# Tuning an antibody against a DUF317 domain-containing protein

The starting design was an antibody Fv set against the loops and strands of a DUF317 domain-containing protein from Halobacteria. Every structure and binding outcome described here was computed, not measured.

Target sequence: MAVHNSREEGDRVGTLPGVVPFSLEYSTRLSWELGSRSVQDEEATLLGTWTHEGRKWRVSLFAVTSETALIRVRTPVGRERFYGAIRSELDSALQELESTPLWHRLE

Starting design: VH: QVQLVQSGAEVKKPGASVKVSCKASGYTFTDKTIHWVRQAPGQGLEWMGYIYPLLGVEKYNEKFRGKATMTSDTSASTAYMELSSLRSDDTAVYYCARFGDGEPYLGYWGQGTTVTVSS VL: DIVMTQSPSTLSASVGDRVTITCKASQDINKYLAWYQQKPGKAPKLLISDASTLQSGVPSRFSGSGSGTEFTLTISSLQPDDFATYFCQQSYNYPATFGQGTKLEIK

Backbone model:
Amino acid sequence: MAVHNSREEGDRVGTLPGVVPFSLEYSTRLSWELGSRSVQDEEATLLGTWTHEGRKWRVSLFAVTSETALIRVRTPVGRERFYGAIRSELDSALQELESTPLWHRLE
Amino acid sequence: QVQLVQSGAEVKKPGASVKVSCKASGYTFTDKTIHWVRQAPGQGLEWMGYIYPLLGVEKYNEKFRGKATMTSDTSASTAYMELSSLRSDDTAVYYCARFGDGEPYLGYWGQGTTVTVSS
Amino acid sequence: DIVMTQSPSTLSASVGDRVTITCKASQDINKYLAWYQQKPGKAPKLLISDASTLQSGVPSRFSGSGSGTEFTLTISSLQPDDFATYFCQQSYNYPATFGQGTKLEIK
Repeated sequence: MAVHNSREEGDRVGTLPGVVPFSLEYSTRLSWELGSRSVQDEEATLLGTWTHEGRKWRVSLFAVTSETALIRVRTPVGRERFYGAIRSELDSALQELESTPLWHRLE
Repeated sequence: QVQLVQSGAEVKKPGASVKVSCKASGYTFTDKTIHWVRQAPGQGLEWMGYIYPLLGVEKYNEKFRGKATMTSDTSASTAYMELSSLRSDDTAVYYCARFGDGEPYLGYWGQGTTVTVSS
Repeated sequence: DIVMTQSPSTLSASVGDRVTITCKASQDINKYLAWYQQKPGKAPKLLISDASTLQSGVPSRFSGSGSGTEFTLTISSLQPDDFATYFCQQSYNYPATFGQGTKLEIK
């Protein structure tokens, strides 16, 4: 039940973990099933995967359509979280991941 | 305790190369990047880049690309920085350093290696 | 590259004085700033991380403040051990960059 109205979230549904070095103006958290299926079976193109030093957090960016994007965040205990986002925000996210200390590209 | 111990001072002629070592102990060597910082006599500090031993990946300050080469030997827990085609303005103290845990600030430093380039 | 500008370049002061060193970033770096102390012949020592967080073992007379583009390091009552050169350094984006240094001398 996504109530996304005037206030983004009191809780911030769709809010990335604070350790991730970029923010998204428009995003929504997906169920694990939808997220994992989208990267396994669909036309999602992996743009890159980055890890926090010590391999505790991992972020992957995917282009899904010309307008939509997907972000996969793997937590230190190995759980994966998926976020839908607007494709145009990926350029800034890529720049932040490449330039931010403690984040290193895996692939 | 985390320690970074560097190789000794070097005196070189212009055109030569030098390879400085940085032996790490007190932590899992592959888990952390090793950074290199230069300080010319009487001058400030310049970040040169890093090597990430786990991945064998380097990142360079563009100022030093082509001048410096950063490598590591995981079996020896040692990082290296090689300077090529030395010139007199490469005379400096070179430090290796590592981030403090969980933060992107250089909390651990080697003792420094003085490289002197003179004809 | 983010340019870090320190002032003053040299500061003369007496034991017991309150001294303030400033550091200005050429763009917003949030709180991602460190202060280092360096004594002649020695490696730099990290004093303050994240603009204001004292490192373990650093005397409480040291404090840091600021965010965005302007930052200060304050020593509330100068001691003989504090005569050294101080550097700020941003860790917002690679390449990491340092201020040019402030040499704190005995008057």

Numbering runs sequentially along each chain. Antibody residues carry a VH or VL label, and all others belong to the target.

In CDR-H1, VH Lys32 and VH Thr33 held target Glu53. CDR-H2 lay against the strand bearing His104 and Leu106, while CDR-H3 covered Pro101 and Leu102. In CDR-L3, VL Asn93 and VL Tyr94 hydrogen-bonded to Ser99.

## CDR-L3 and the Ser99 to Leu102 stretch

Trial 1 made VL Y92L, replacing a tyrosine that only grazed Ser99, Thr100 and Pro101. With this edit, the binder was predicted to track the starting design closely, so the start remained the current lead. Leucine grazed the same residues, suggesting that the ring was dispensable.

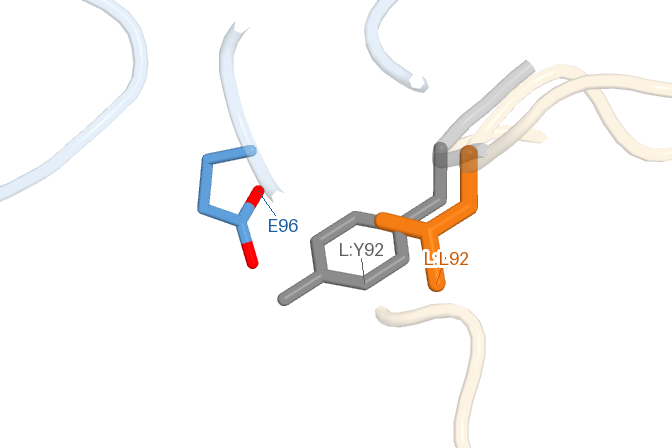
VL Y92L near target Glu96, with the old side chain gray, the new one orange and the target blue. Dashes in these pictures mark polar contacts in a single prediction; the text goes by what most predictions agree on, which may be fewer bonds.

Trial 2 paired VH F99L with VL Y94R. The phenylalanine had rested on Leu102, while the tyrosine lay along Ser99 to Pro101 and shared a backbone hydrogen bond with Ser99. Modelled association was strongly disfavored relative to the current lead. No reliable pose emerged. Losing aromatic cover over a largely nonpolar loop may have hurt, but neither edit could be singled out.

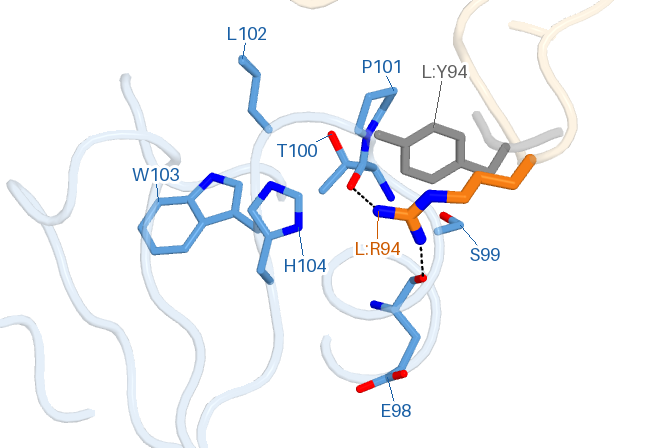
VL Y94R beside target residues Glu98 through His104.

Trial 3 tested VL Y92T, again at the tyrosine skimming Ser99 to Pro101. The variant looked like a worse binder than the current lead in the prediction. It could not be placed with confidence. Since leucine had been tolerated, threonine was perhaps too short or polar.

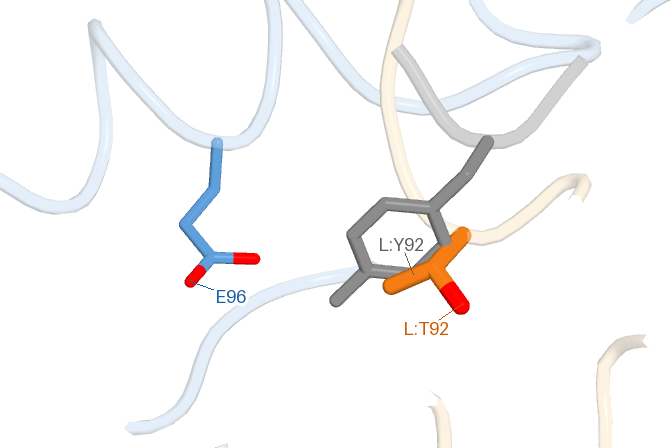
VL Y92T near target Glu96.

Trial 4 combined VH D31R with VL N93H. The aspartate had brushed Glu53, and the asparagine had touched and hydrogen-bonded to Ser99. With both edits, the binder was expected to underperform the current lead by a wide margin. Its pose was unresolved, so disruption of the Ser99 bond was only one possible cause.

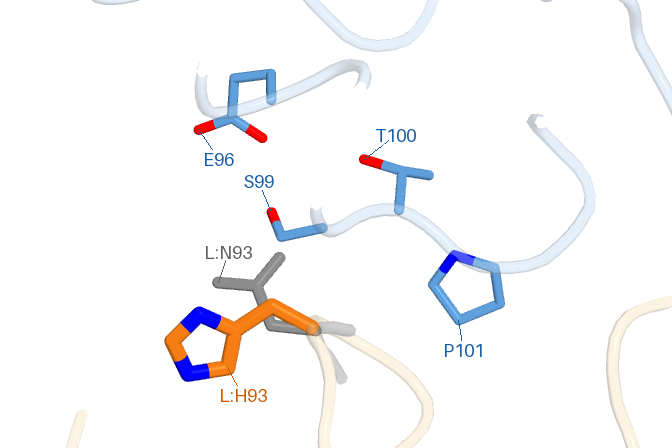
VL N93H laid onto the earlier design's pose, with target Glu96, Ser99, Thr100 and Pro101.

## CDR-H2 and the edges of the interface

Trial 5 introduced VH V57S, where valine had no lasting contact with the target. Predicted association was favored over the current lead, and the edit was carried forward. Serine made no stable contact either, while VH Lys59 lost its bond to the Glu98 backbone and VL Tyr94 its packing against Ser99. The contacts did not explain the gain.

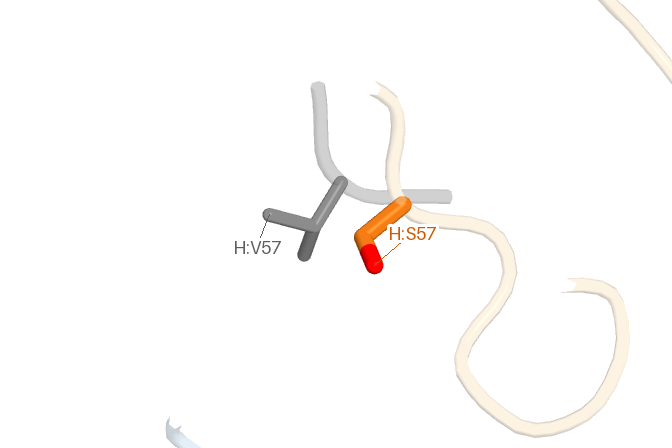
VH V57S, with no target residue close enough to be drawn.

Trial 6 made VL S91R at a serine that just reached Pro101. The modelled variant looked like a weaker binder than the current lead. Arginine still only grazed Pro101, although VH Lys32 gained contact with Gly54. A long, charged side chain may have been hard to accommodate beside the proline.

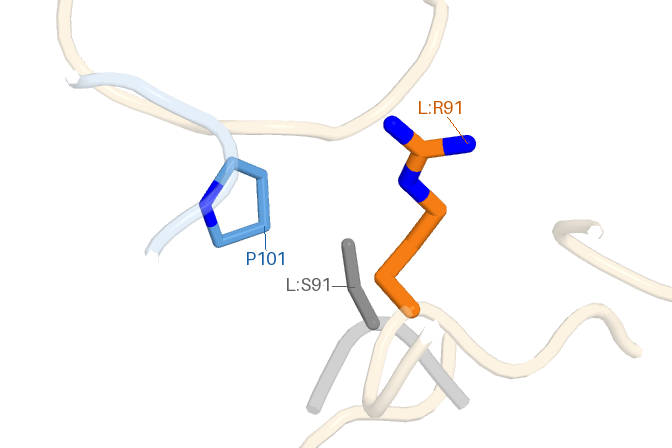
VL S91R beside target Pro101.

Trial 7 joined VH K32H and VH L55N, at residues that had leaned on Glu53 and Leu106, respectively. With this pair, the design was predicted to outbind the current lead, and both edits were kept. Histidine touched Glu53 and Gly54, while asparagine hydrogen-bonded to the Arg105 backbone. VH Thr33 also gained contact with His104, and VH Tyr52 with Thr51. An amide suits exposed strand backbone, which may have helped, though neither edit was tested alone.

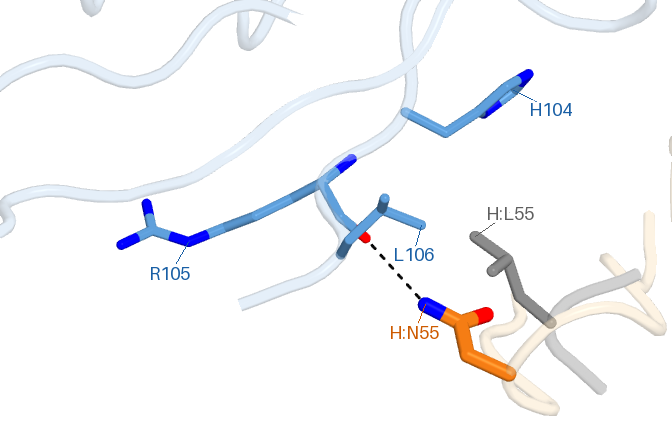
VH L55N with target His104, Arg105 and Leu106.

Trial 8 tried VL S91A, at the serine on the fringe of Pro101. Computed association was on par with the current lead, which stayed unchanged. Alanine kept the same faint contact. Taken with the arginine result, this suggested that small size mattered more than the hydroxyl.

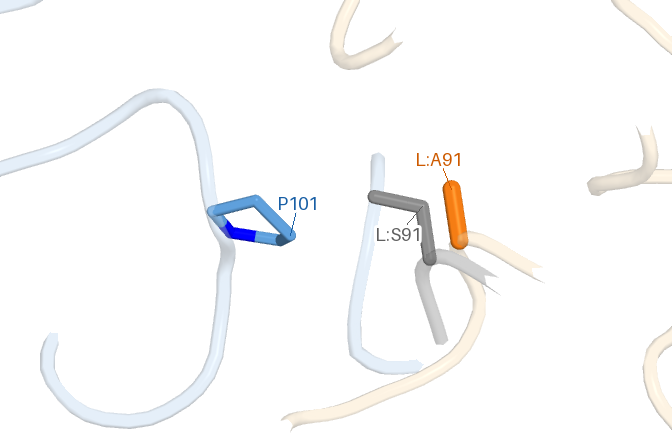
VL S91A beside target Pro101.

Trial 9 made VH E103Q in CDR-H3, where glutamate lightly brushed Leu102. In the model, the variant looked neither better nor worse than the current lead and was set aside. Glutamine brushed Leu102 too, and VH Thr33 lost contact with His104. The charge apparently mattered little.

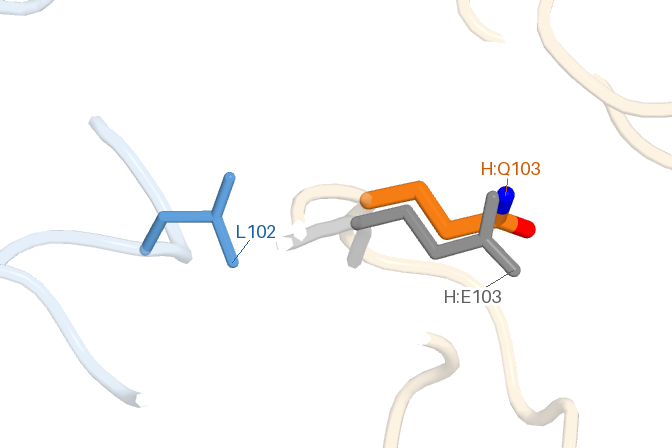
VH E103Q near target Leu102.

## Around Glu53 and His104

Trial 10 tested VH T33S. Threonine had hydrogen-bonded to Glu53 through both backbone and side chain, and pressed against Glu53 and His104. With serine there, the design was expected to outbind the current lead, and it took over that role.

Serine kept those bonds but shed the packing, and the pose shifted. VH His32 traded packing for a hydrogen bond to Glu53, VH Leu54 met Arg55, and VH Lys59 regained the Glu98 backbone, while VH Phe99 lost a contact with Glu53. Removing a methyl group may have let the polar groups settle into better alignment.

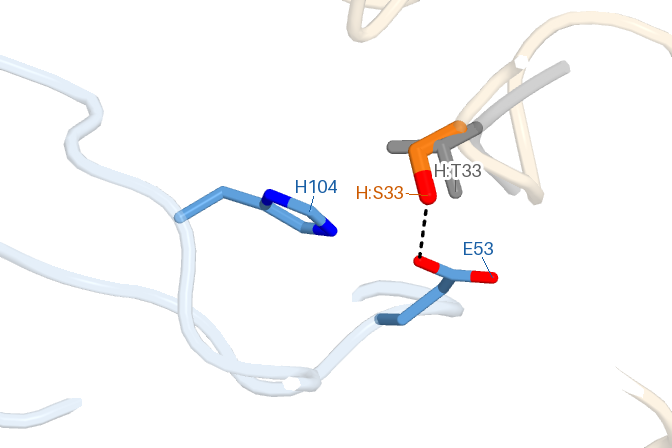
VH T33S with target Glu53 and His104.

Trial 11 combined VH Y52F with VL Y94G. The VH tyrosine had rested on Thr51 and His104, and the VL tyrosine along Ser99 to Pro101. Predicted association was level with the current lead, so neither edit was kept. Phenylalanine preserved its predecessor's contacts, but glycine made no lasting ones. The pose shifted, undoing the contacts gained in trial 10, and VH His32 settled against Glu53 and Gly54. Why these losses cost so little was unclear.

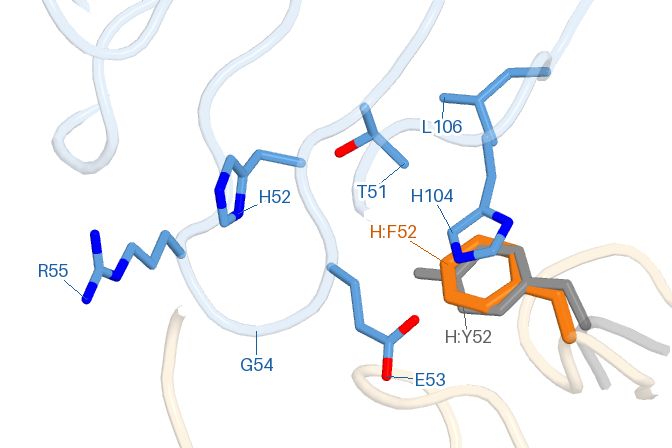
VH Y52F among target Thr51 through Arg55, His104 and Leu106.

## CDR-L3 and the target's N-terminus

Trial 12 made VL Y94H alone, at the tyrosine spanning Ser99, Thr100 and Pro101. The computed variant looked like a poorer binder than the current lead. Histidine kept the Ser99 backbone bond and touched Ser99 and Pro101, but lost Thr100, while VH His32 gained packing against Glu53. Since glycine had been tolerated in a paired edit, lost contact alone seemed insufficient, and histidine's polarity may have contributed.

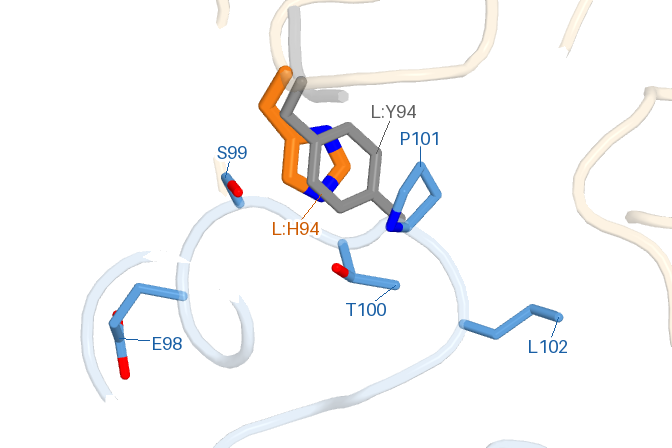
VL Y94H beside target Glu98 through Leu102.

Trial 13 tested VL Y92F. By now, this tyrosine lay against Met1 and Ala2 and hydrogen-bonded to their backbone. With the edit included, the binder was predicted to stay close to the current lead, which was retained. Phenylalanine gave up those contacts and merely skimmed Ser99 to Pro101, and VH Leu54 left Arg55. The N-terminal contacts probably added little.

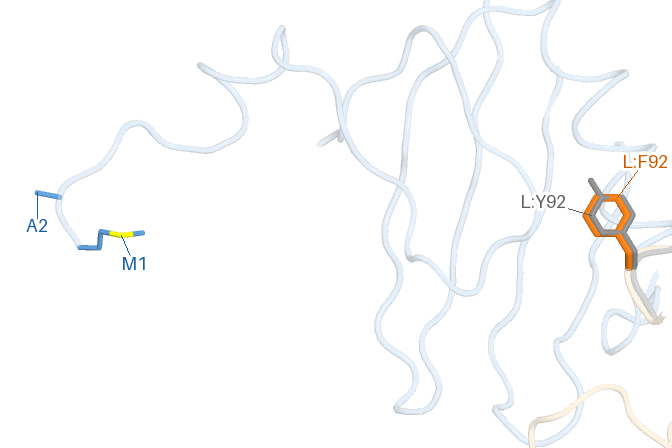
VL Y92F with target Met1 and Ala2.

Trial 14 paired VH S33N with VL Y92R, replacing the serine bonded to Glu53 and the tyrosine bonded to Met1 and Ala2. Modelled association was heavily disfavored relative to the current lead. In a shifted pose, asparagine kept the backbone bond to Glu53, but its side chain bonded to His104 instead. Arginine formed a salt bridge with Glu96, while VH Lys59 lost its own with Glu98, and packing against Arg55 and Ser99 dwindled. The new bonds apparently failed to offset the losses, though either edit could have been responsible.

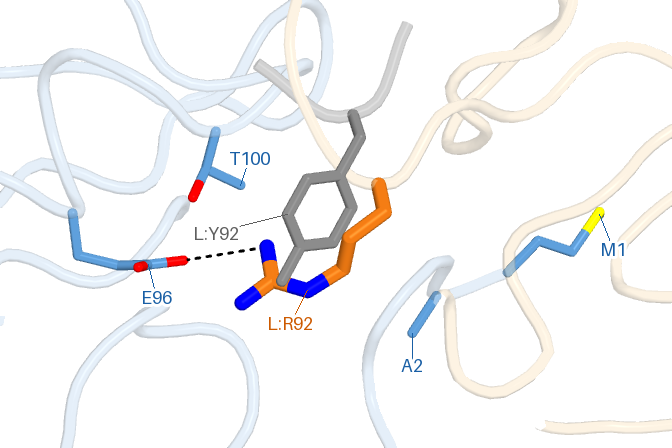
VL Y92R with target Met1, Ala2, Glu96 and Thr100.

## CDR-H2 at His104

Trial 15 made VH Y50R, where tyrosine had touched and hydrogen-bonded to His104. The variant's predicted binding looked no better or worse than that of the current lead, and the edit was dropped. Arginine reproduced both interactions, which likely explained the tie. Elsewhere, VL Tyr94 exchanged Thr100 packing for a bond to the Pro101 backbone, and VH Leu54 lost Arg55.

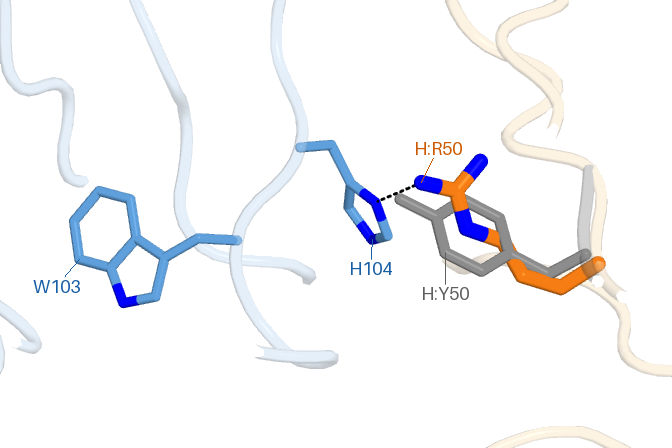
VH Y50R with target Trp103 and His104.

## The whole interface

The best design came from trial 10 and carried K32H, T33S, L55N and V57S, all in VH. It was predicted to bind far better than the start, with moderate confidence in the modelled interface.

Final design: VH: QVQLVQSGAEVKKPGASVKVSCKASGYTFTDHSIHWVRQAPGQGLEWMGYIYPLNGSEKYNEKFRGKATMTSDTSASTAYMELSSLRSDDTAVYYCARFGDGEPYLGYWGQGTTVTVSS VL: DIVMTQSPSTLSASVGDRVTITCKASQDINKYLAWYQQKPGKAPKLLISDASTLQSGVPSRFSGSGSGTEFTLTISSLQPDDFATYFCQQSYNYPATFGQGTKLEIK

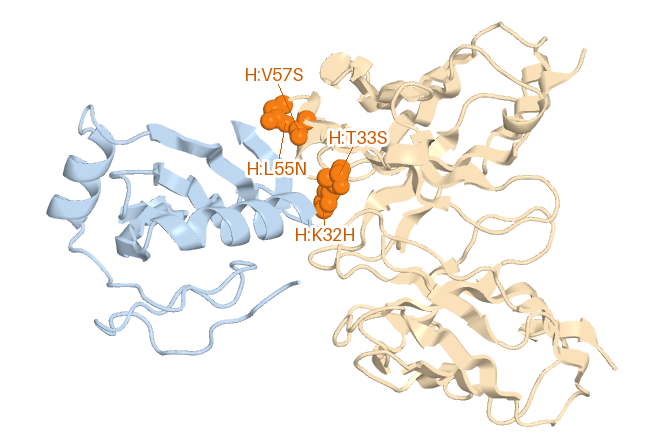
The final complex, with the target pale blue, the binder pale orange and side chains that differ from the start as orange spheres.

The predictions favored compact hydrogen-bonding side chains in two places: VH His32 and VH Ser33 at target Glu53, and VH Asn55 and VH Ser57, which both reached the Arg105 backbone in the final model. Target His104 was served by an aromatic ring at VH 52 and a side chain at VH 50 able to both pack and hydrogen-bond. Nonpolar VH Phe99 and VH Pro104 covered Leu102, VH Lys59 paired with Glu98, and VL Asn93 and VL Tyr94 held Ser99.

At the edges, the predictions favored a small residue at VL 91 and a large, mostly nonpolar one at VL 92. They argued against arginine at VL 91, threonine at VL 92 and histidine at VL 94. The steepest predicted losses came from paired edits that each introduced an arginine and altered a residue bonded to Glu53 or Ser99, making those the combinations to avoid.